Student: The site has a tyrosine on a helix, a ring that offers both a flat face and a hydroxyl. It belongs to a DUF5659 domain-containing protein from Streptococcus.

Target: MTKEELLAFLESNRSKLKYYTVYLNQKALEQFAIGYFLDSKSNKFLVYEVTERQSLIEIAFFKNEEEAIEEVYDIVKYRCRI

Starting minibinder, 79 residues: MPTPEKRALAERALRLVEKVRQRPNDPAVLAEAIEVMGEALRILSDPDLRRDIQEADLEGFDSNAALYFLKRIAFVASQ

Modelled complex:
Amino acid sequence: MTKEELLAFLESNRSKLKYYTVYLNQKALEQFAIGYFLDSKSNKFLVYEVTERQSLIEIAFFKNEEEAIEEVYDIVKYRCRI
Amino acid sequence: MPTPEKRALAERALRLVEKVRQRPNDPAVLAEAIEVMGEALRILSDPDLRRDIQEADLEGFDSNAALYFLKRIAFVASQ
Repeated sequence: MTKEELLAFLESNRSKLKYYTVYLNQKALEQFAIGYFLDSKSNKFLVYEVTERQSLIEIAFFKNEEEAIEEVYDIVKYRCRI
Repeated sequence: MPTPEKRALAERALRLVEKVRQRPNDPAVLAEAIEVMGEALRILSDPDLRRDIQEADLEGFDSNAALYFLKRIAFVASQ
């Protein structure tokens, strides 16, 4: 999945995102954030979620950005019931 | 340095991800996913994953939920 495809999906489903905010290639410690960023230590894309208590949960690491984008898409579908 | 039990769990979870993708919402496949989630509670000690599994809505459990949990289990079990 490309970044453009994810952005189109998010825009098409904006009303269903509830209190989640999706961040592309950006680390955010905001409650209920879902996103990915390039982790400098591993040189891999880390997919994450942030809890209500602002705790960051590491979901998975990927070598390429498109894999991380696909994982974010799957998390959004689960969390937002799409 | 995962134990052999954790490695087996991760491998089972990844194989089941493939089954869920091939047969989405197949009741037998979803039941196996729930079984793997139960094994994860016994084998894995990750507190956030444990909490999410314990709070999962099993009555509304679908292929999206199965994919989410199986992939998280595989990741945690591989650590």

Tutor: That is target Y78, and the site extends from its helix to nearby strands. Every structure and outcome here is computed, with no lab measurement behind it. Each variant changes the best binder so far, the incumbent, and is compared with it.

Student: What about D52->Q in helix 3 with N64->D in helix 4?

Tutor: The pair ranks worse, with no reliable pose. Binder D52 forms a salt bridge with target R79, which neutral glutamine cannot keep. Binder N64 only grazes target K77, Y78 and I82. Either change could be responsible.

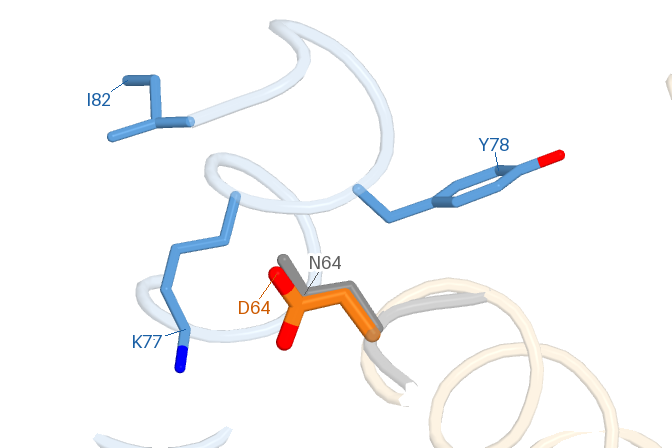
N64->D overlaid on the earlier pose near target K77, Y78 and I82, with the old side chain gray, the new orange and the target blue. Each close-up shows one of several predicted models, with close polar atoms joined by dashes; the text counts only contacts that most of the models share.

Student: I34->R, in helix 2?

Tutor: It is disfavored, and its placement is uncertain. Binder I34 has no lasting target contact, so contacts offer no explanation. Perhaps a charge disturbs the binder's own packing.

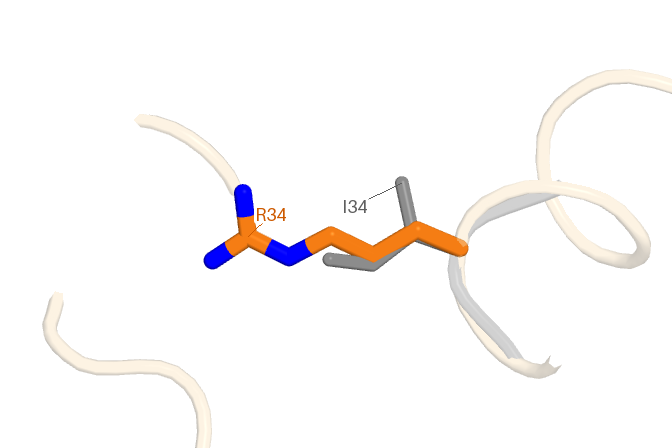
I34->R overlaid on the earlier pose, with no target residue nearby.

Student: R72->K, in helix 4?

Tutor: It ranks worse, without a trustworthy pose. Binder R72 lies against target I59, close to the like-charged target R79. Lysine keeps the charge, so arginine's reach or flat tip may matter.

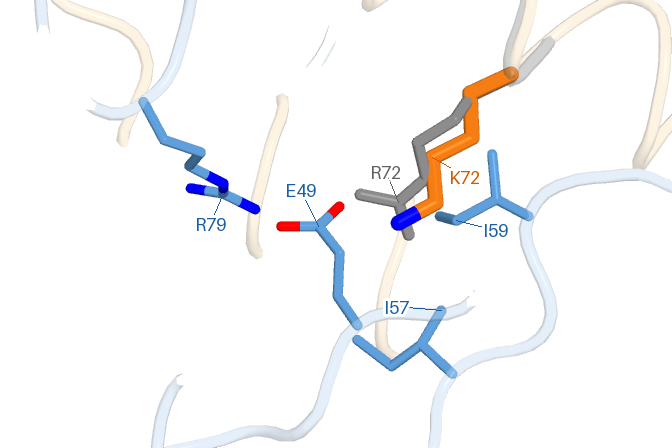
R72->K overlaid on the earlier pose near target E49, I57, I59 and R79.

Student: And R72->E?

Tutor: The calculation disfavors it and finds no convincing pose. An acid could complement target R79, but any such benefit apparently fails to replace arginine's fit against target I59.

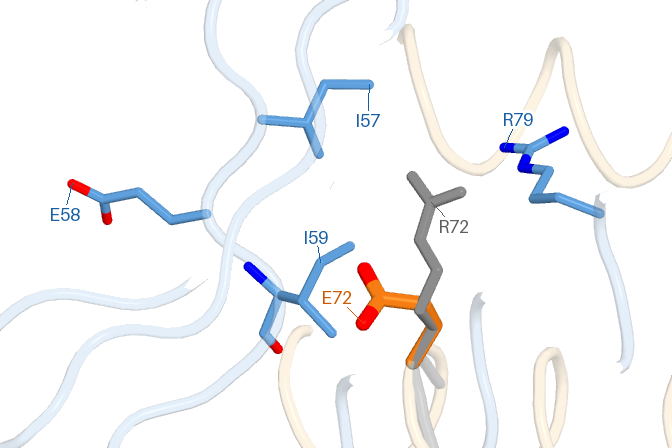
R72->E overlaid on the earlier pose near target I57, E58, I59 and R79.

Student: F69->L, in helix 4?

Tutor: Leucine ranks worse, leaving the pose in doubt. Binder F69 rests on target Y78, and a branched side chain probably covers that ring less well than another aromatic does.

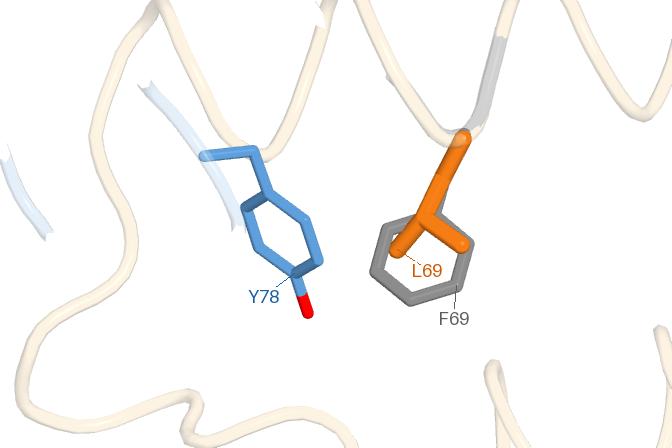
F69->L overlaid on the earlier pose near target Y78.

Student: K71->N, in the same helix?

Tutor: It ranks about level, so the incumbent stays. Lysine's salt bridges with target E71 and D74 give way to a hydrogen bond and packing with target E71. Binder R21 now pairs with target D74, which may compensate.

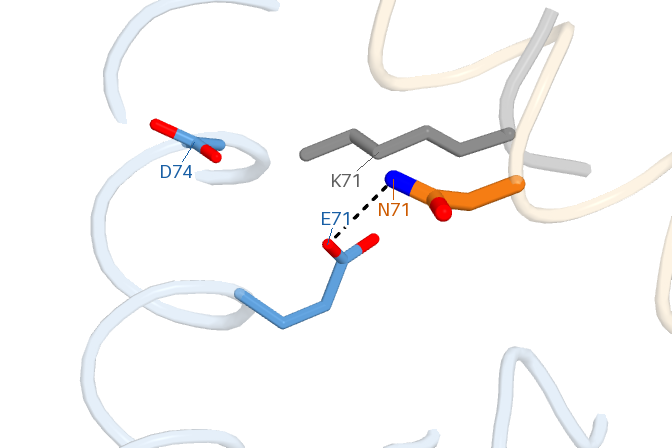
K71->N beside target E71 and D74.

Student: R72->I?

Tutor: This ranks worse, with no dependable pose. Isoleucine might seem a natural partner for target I59, but hydrophobicity alone appears insufficient. Like lysine and glutamate, it lacks arginine's long reach and guanidinium group.

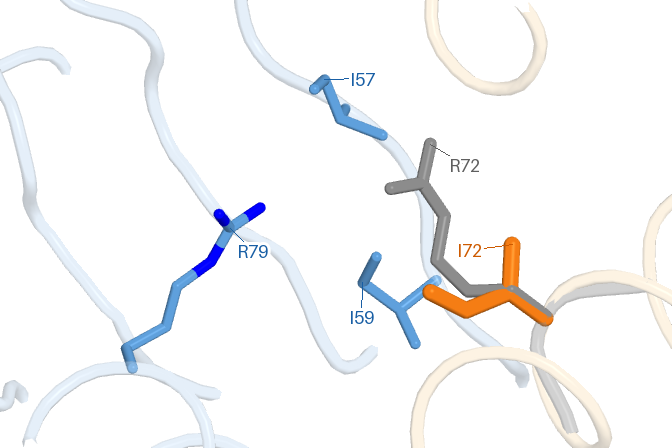
R72->I overlaid on the earlier pose near target I57, I59 and R79.

Student: D52->G with F69->L?

Tutor: Together they are disfavored, and the pose is unresolved. The binder gives up both the acid facing target R79 and the ring on target Y78. Leucine is already disfavored alone, so glycine's share is unknown.

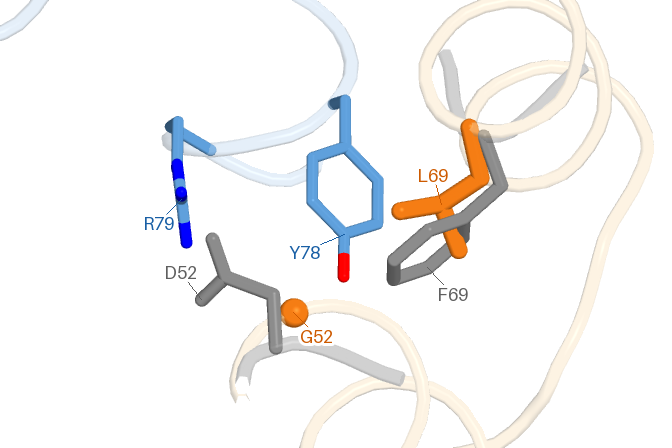
D52->G and F69->L overlaid on the earlier pose near target Y78 and R79.

Student: R51->L in helix 3, with F69->K?

Tutor: That variant ranks worse and has no clear placement. Leucine removes a positive charge near target R53, but lysine removes the ring on target Y78. The lost ring is a plausible cause, though the effects cannot be separated.

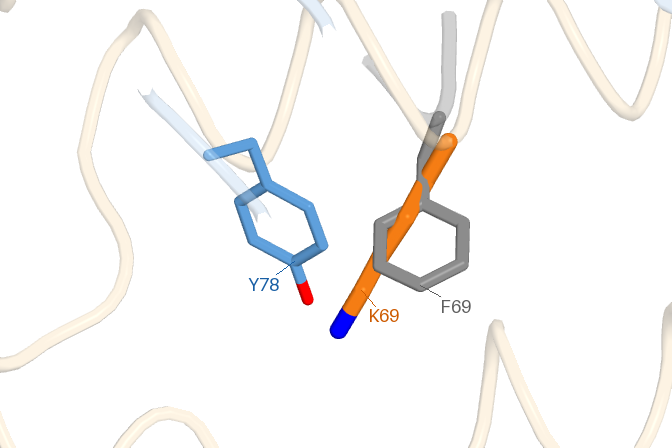
F69->K beside target Y78.

Student: L70->A, in helix 4?

Tutor: It ranks far better and becomes the incumbent. Neither side chain makes steady target contact, yet binder N64 now packs against target K77. The smaller residue may let helix 4 settle differently.

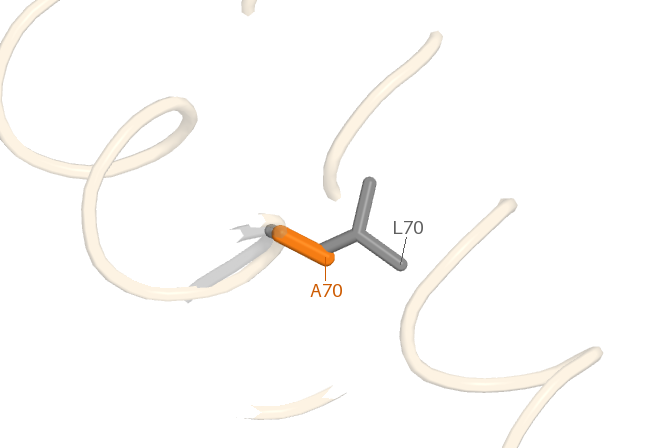
L70->A, with no target residue nearby.

Student: D48->N in helix 3, with G60->N in a loop?

Tutor: The calculation favors the pair, and both carry forward. Binder position 48 loses its charge but still leans on target I57, while binder N60 just brushes target R81. This variant alone cannot divide the credit.

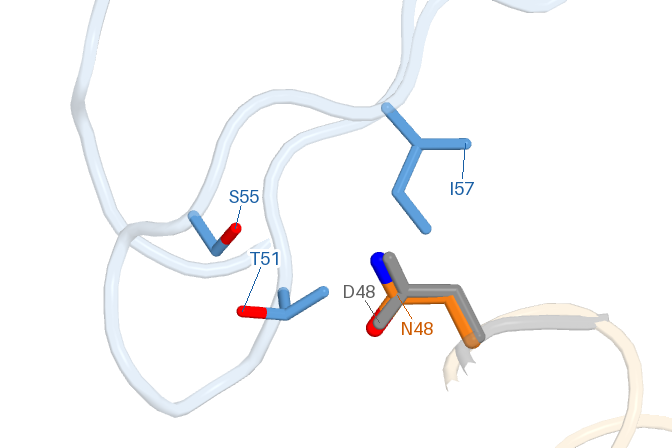
D48->N beside target T51, S55 and I57.

Student: Then N48->A?

Tutor: Alanine ranks worse. It still touches target I57, so the larger, polar amide may supply a fit that a methyl group cannot.

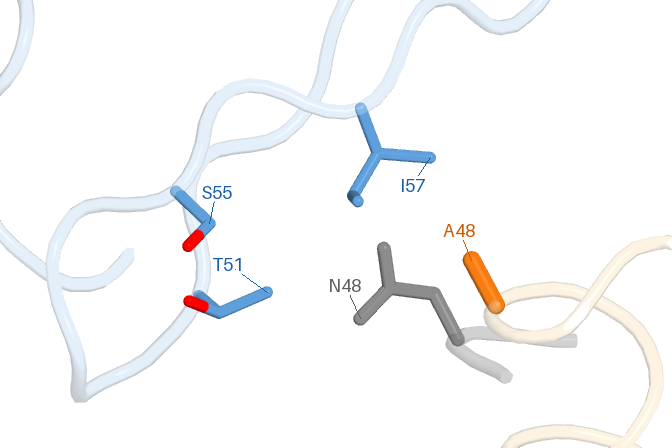
N48->A beside target T51, S55 and I57.

Student: And the reversal, N48->D?

Tutor: It ranks far worse, which isolates asparagine's advantage at binder position 48. Contact with target I57 persists and does not explain the gap. A charge may be costly beside that hydrophobic residue, where a similarly shaped neutral amide fits.

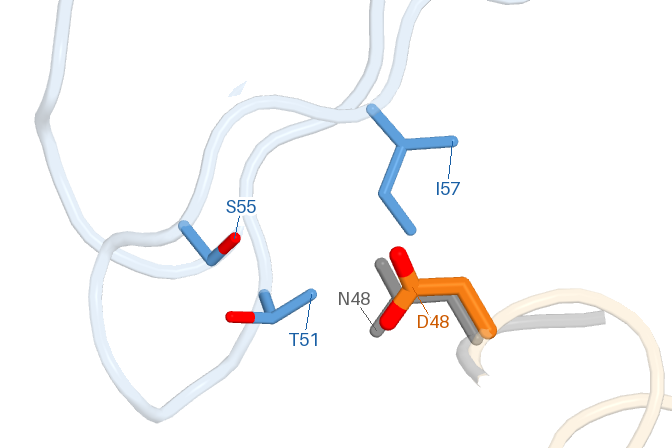
N48->D beside target T51, S55 and I57.

Student: G38->A, in helix 2?

Tutor: This is favored and joins the incumbent. Neither residue holds a target contact. Alanine suits helices better than glycine, so it may steady the binder's fold.

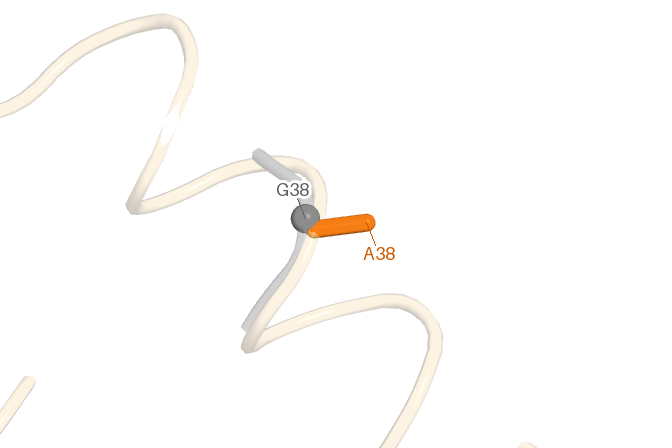
G38->A, with no target residue nearby.

Student: D57->F and N60->A, both loop changes?

Tutor: The ranking is essentially unchanged, and neither is kept. Binder D57 loses its salt bridge with target R81, and binder position 60 loses its light touch there. Binder E59 pairs with that arginine instead, suggesting that the loop's acids can substitute for each other.

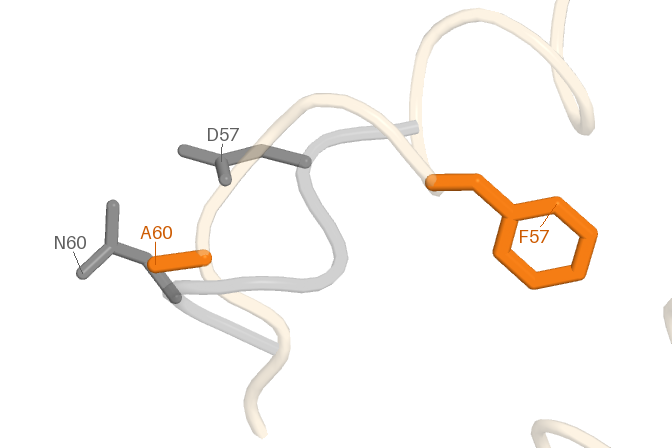
D57->F and N60->A, with the old binder overlaid on the new pose and no target residue nearby.

Student: Y68->K, in helix 4?

Tutor: It ranks far worse. Binder Y68 hydrogen-bonds to target E49 and R79 and packs against target E49, I75 and Y78. With lysine the binder sits differently, and this residue meets target Q31 through packing and a backbone hydrogen bond. Ring and hydroxyl together probably anchor the original pose.

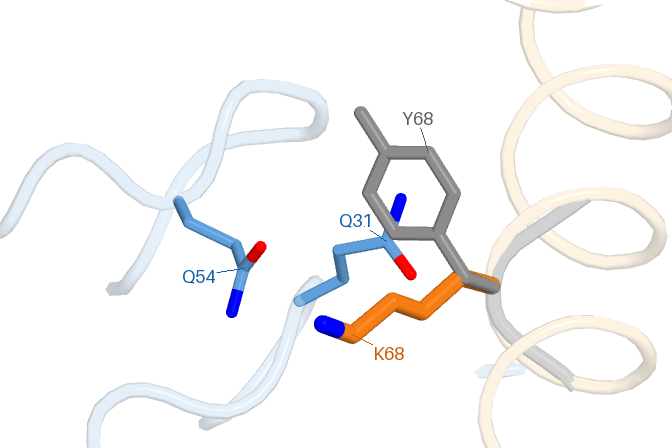
Y68->K near target Q31 and Q54, with the old binder overlaid on the new pose.

Student: N48->D with D52->H?

Tutor: The pair is strongly disfavored. Binder position 48 stays against target I57, while histidine reduces the salt bridge with target R79 to a hydrogen bond. N48->D is already very costly by itself, so histidine's effect is unclear.

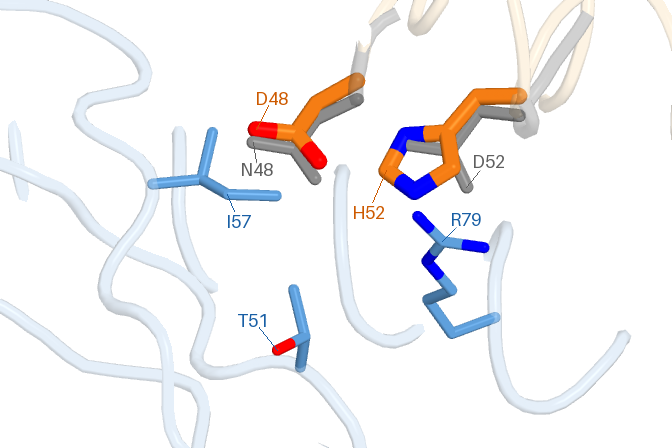
N48->D and D52->H beside target T51, I57 and R79.

Student: N64->Q with R72->K?

Tutor: These rank far worse, with no credible pose. In the incumbent, binder N64 packs against target K77 and Y78, and binder R72 adds a salt bridge with target E49 to its contact with target I59. Lengthening one side chain and shortening the other could upset either fit.

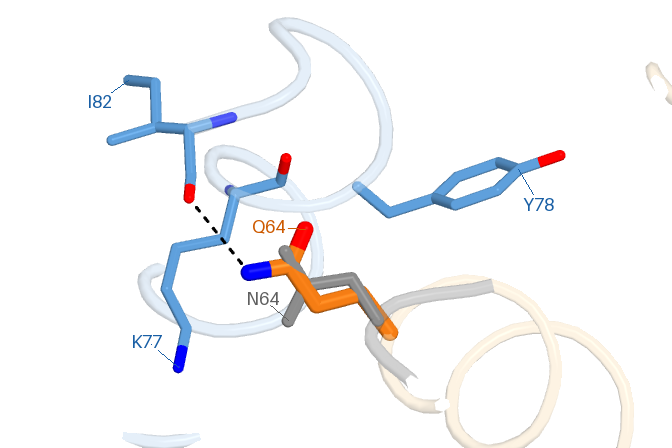
N64->Q beside target K77, Y78 and I82.

Student: D52->P, with F75->M in helix 4?

Tutor: The calculation heavily disfavors them. Proline loses the salt bridge with target R79 and may distort helix 3. Binder F75 covers target I59, A60 and F61, whereas methionine reaches only A60. Binder N64 gains a hydrogen bond to target K77's backbone, and binder R72 is no longer close to target R79, but these shifts apparently do not compensate.

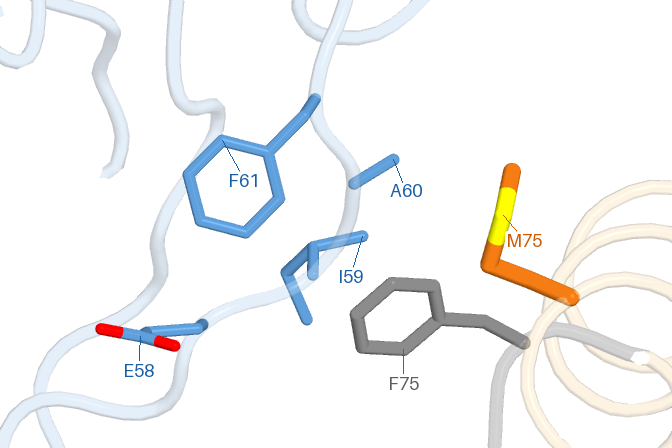
F75->M beside target E58, I59, A60 and F61.

Student: Which design is best overall?

Tutor: The one carrying G38->A, D48->N, G60->N and L70->A. It ranks far better than the start, and its predicted interface is confident.

Final sequence: MPTPEKRALAERALRLVEKVRQRPNDPAVLAEAIEVMAEALRILSDPNLRRDIQEADLENFDSNAALYFAKRIAFVASQ

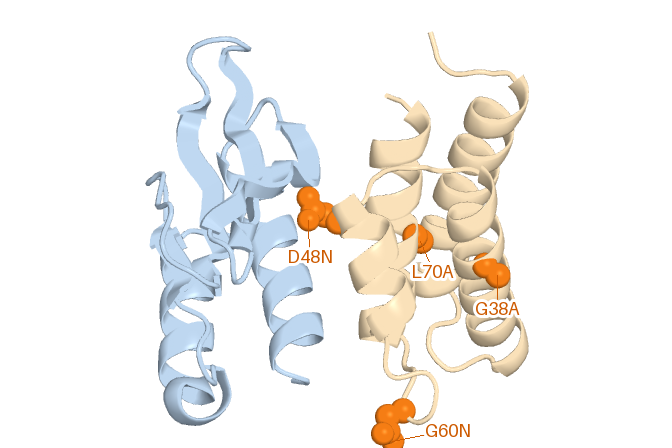
The final complex, with the target pale blue, the binder pale orange and the changed side chains as orange spheres.

Student: So what does this target want from a binder?

Tutor: The predictions favor an aromatic-rich face on helix 4: binder Y68 among target E49, I75, Y78 and R79, binder F69 on target Y78, and binder R72 reaching target I59 and E49. Neutral binder N48 suits target I57, and alanine is preferred at binder positions 38 and 70, which lack steady target contact.

They also support keeping binder F75 over the target strand, D52 facing target R79 and N64 beside target K77, though those are only altered in pairs. Polar partners for target E71, D74 and R81 look more interchangeable.

Avoid trading the binder's interface rings for lysine or smaller hydrophobic residues, replacing its R72, putting aspartate or alanine at its position 48, or putting arginine at its position 34.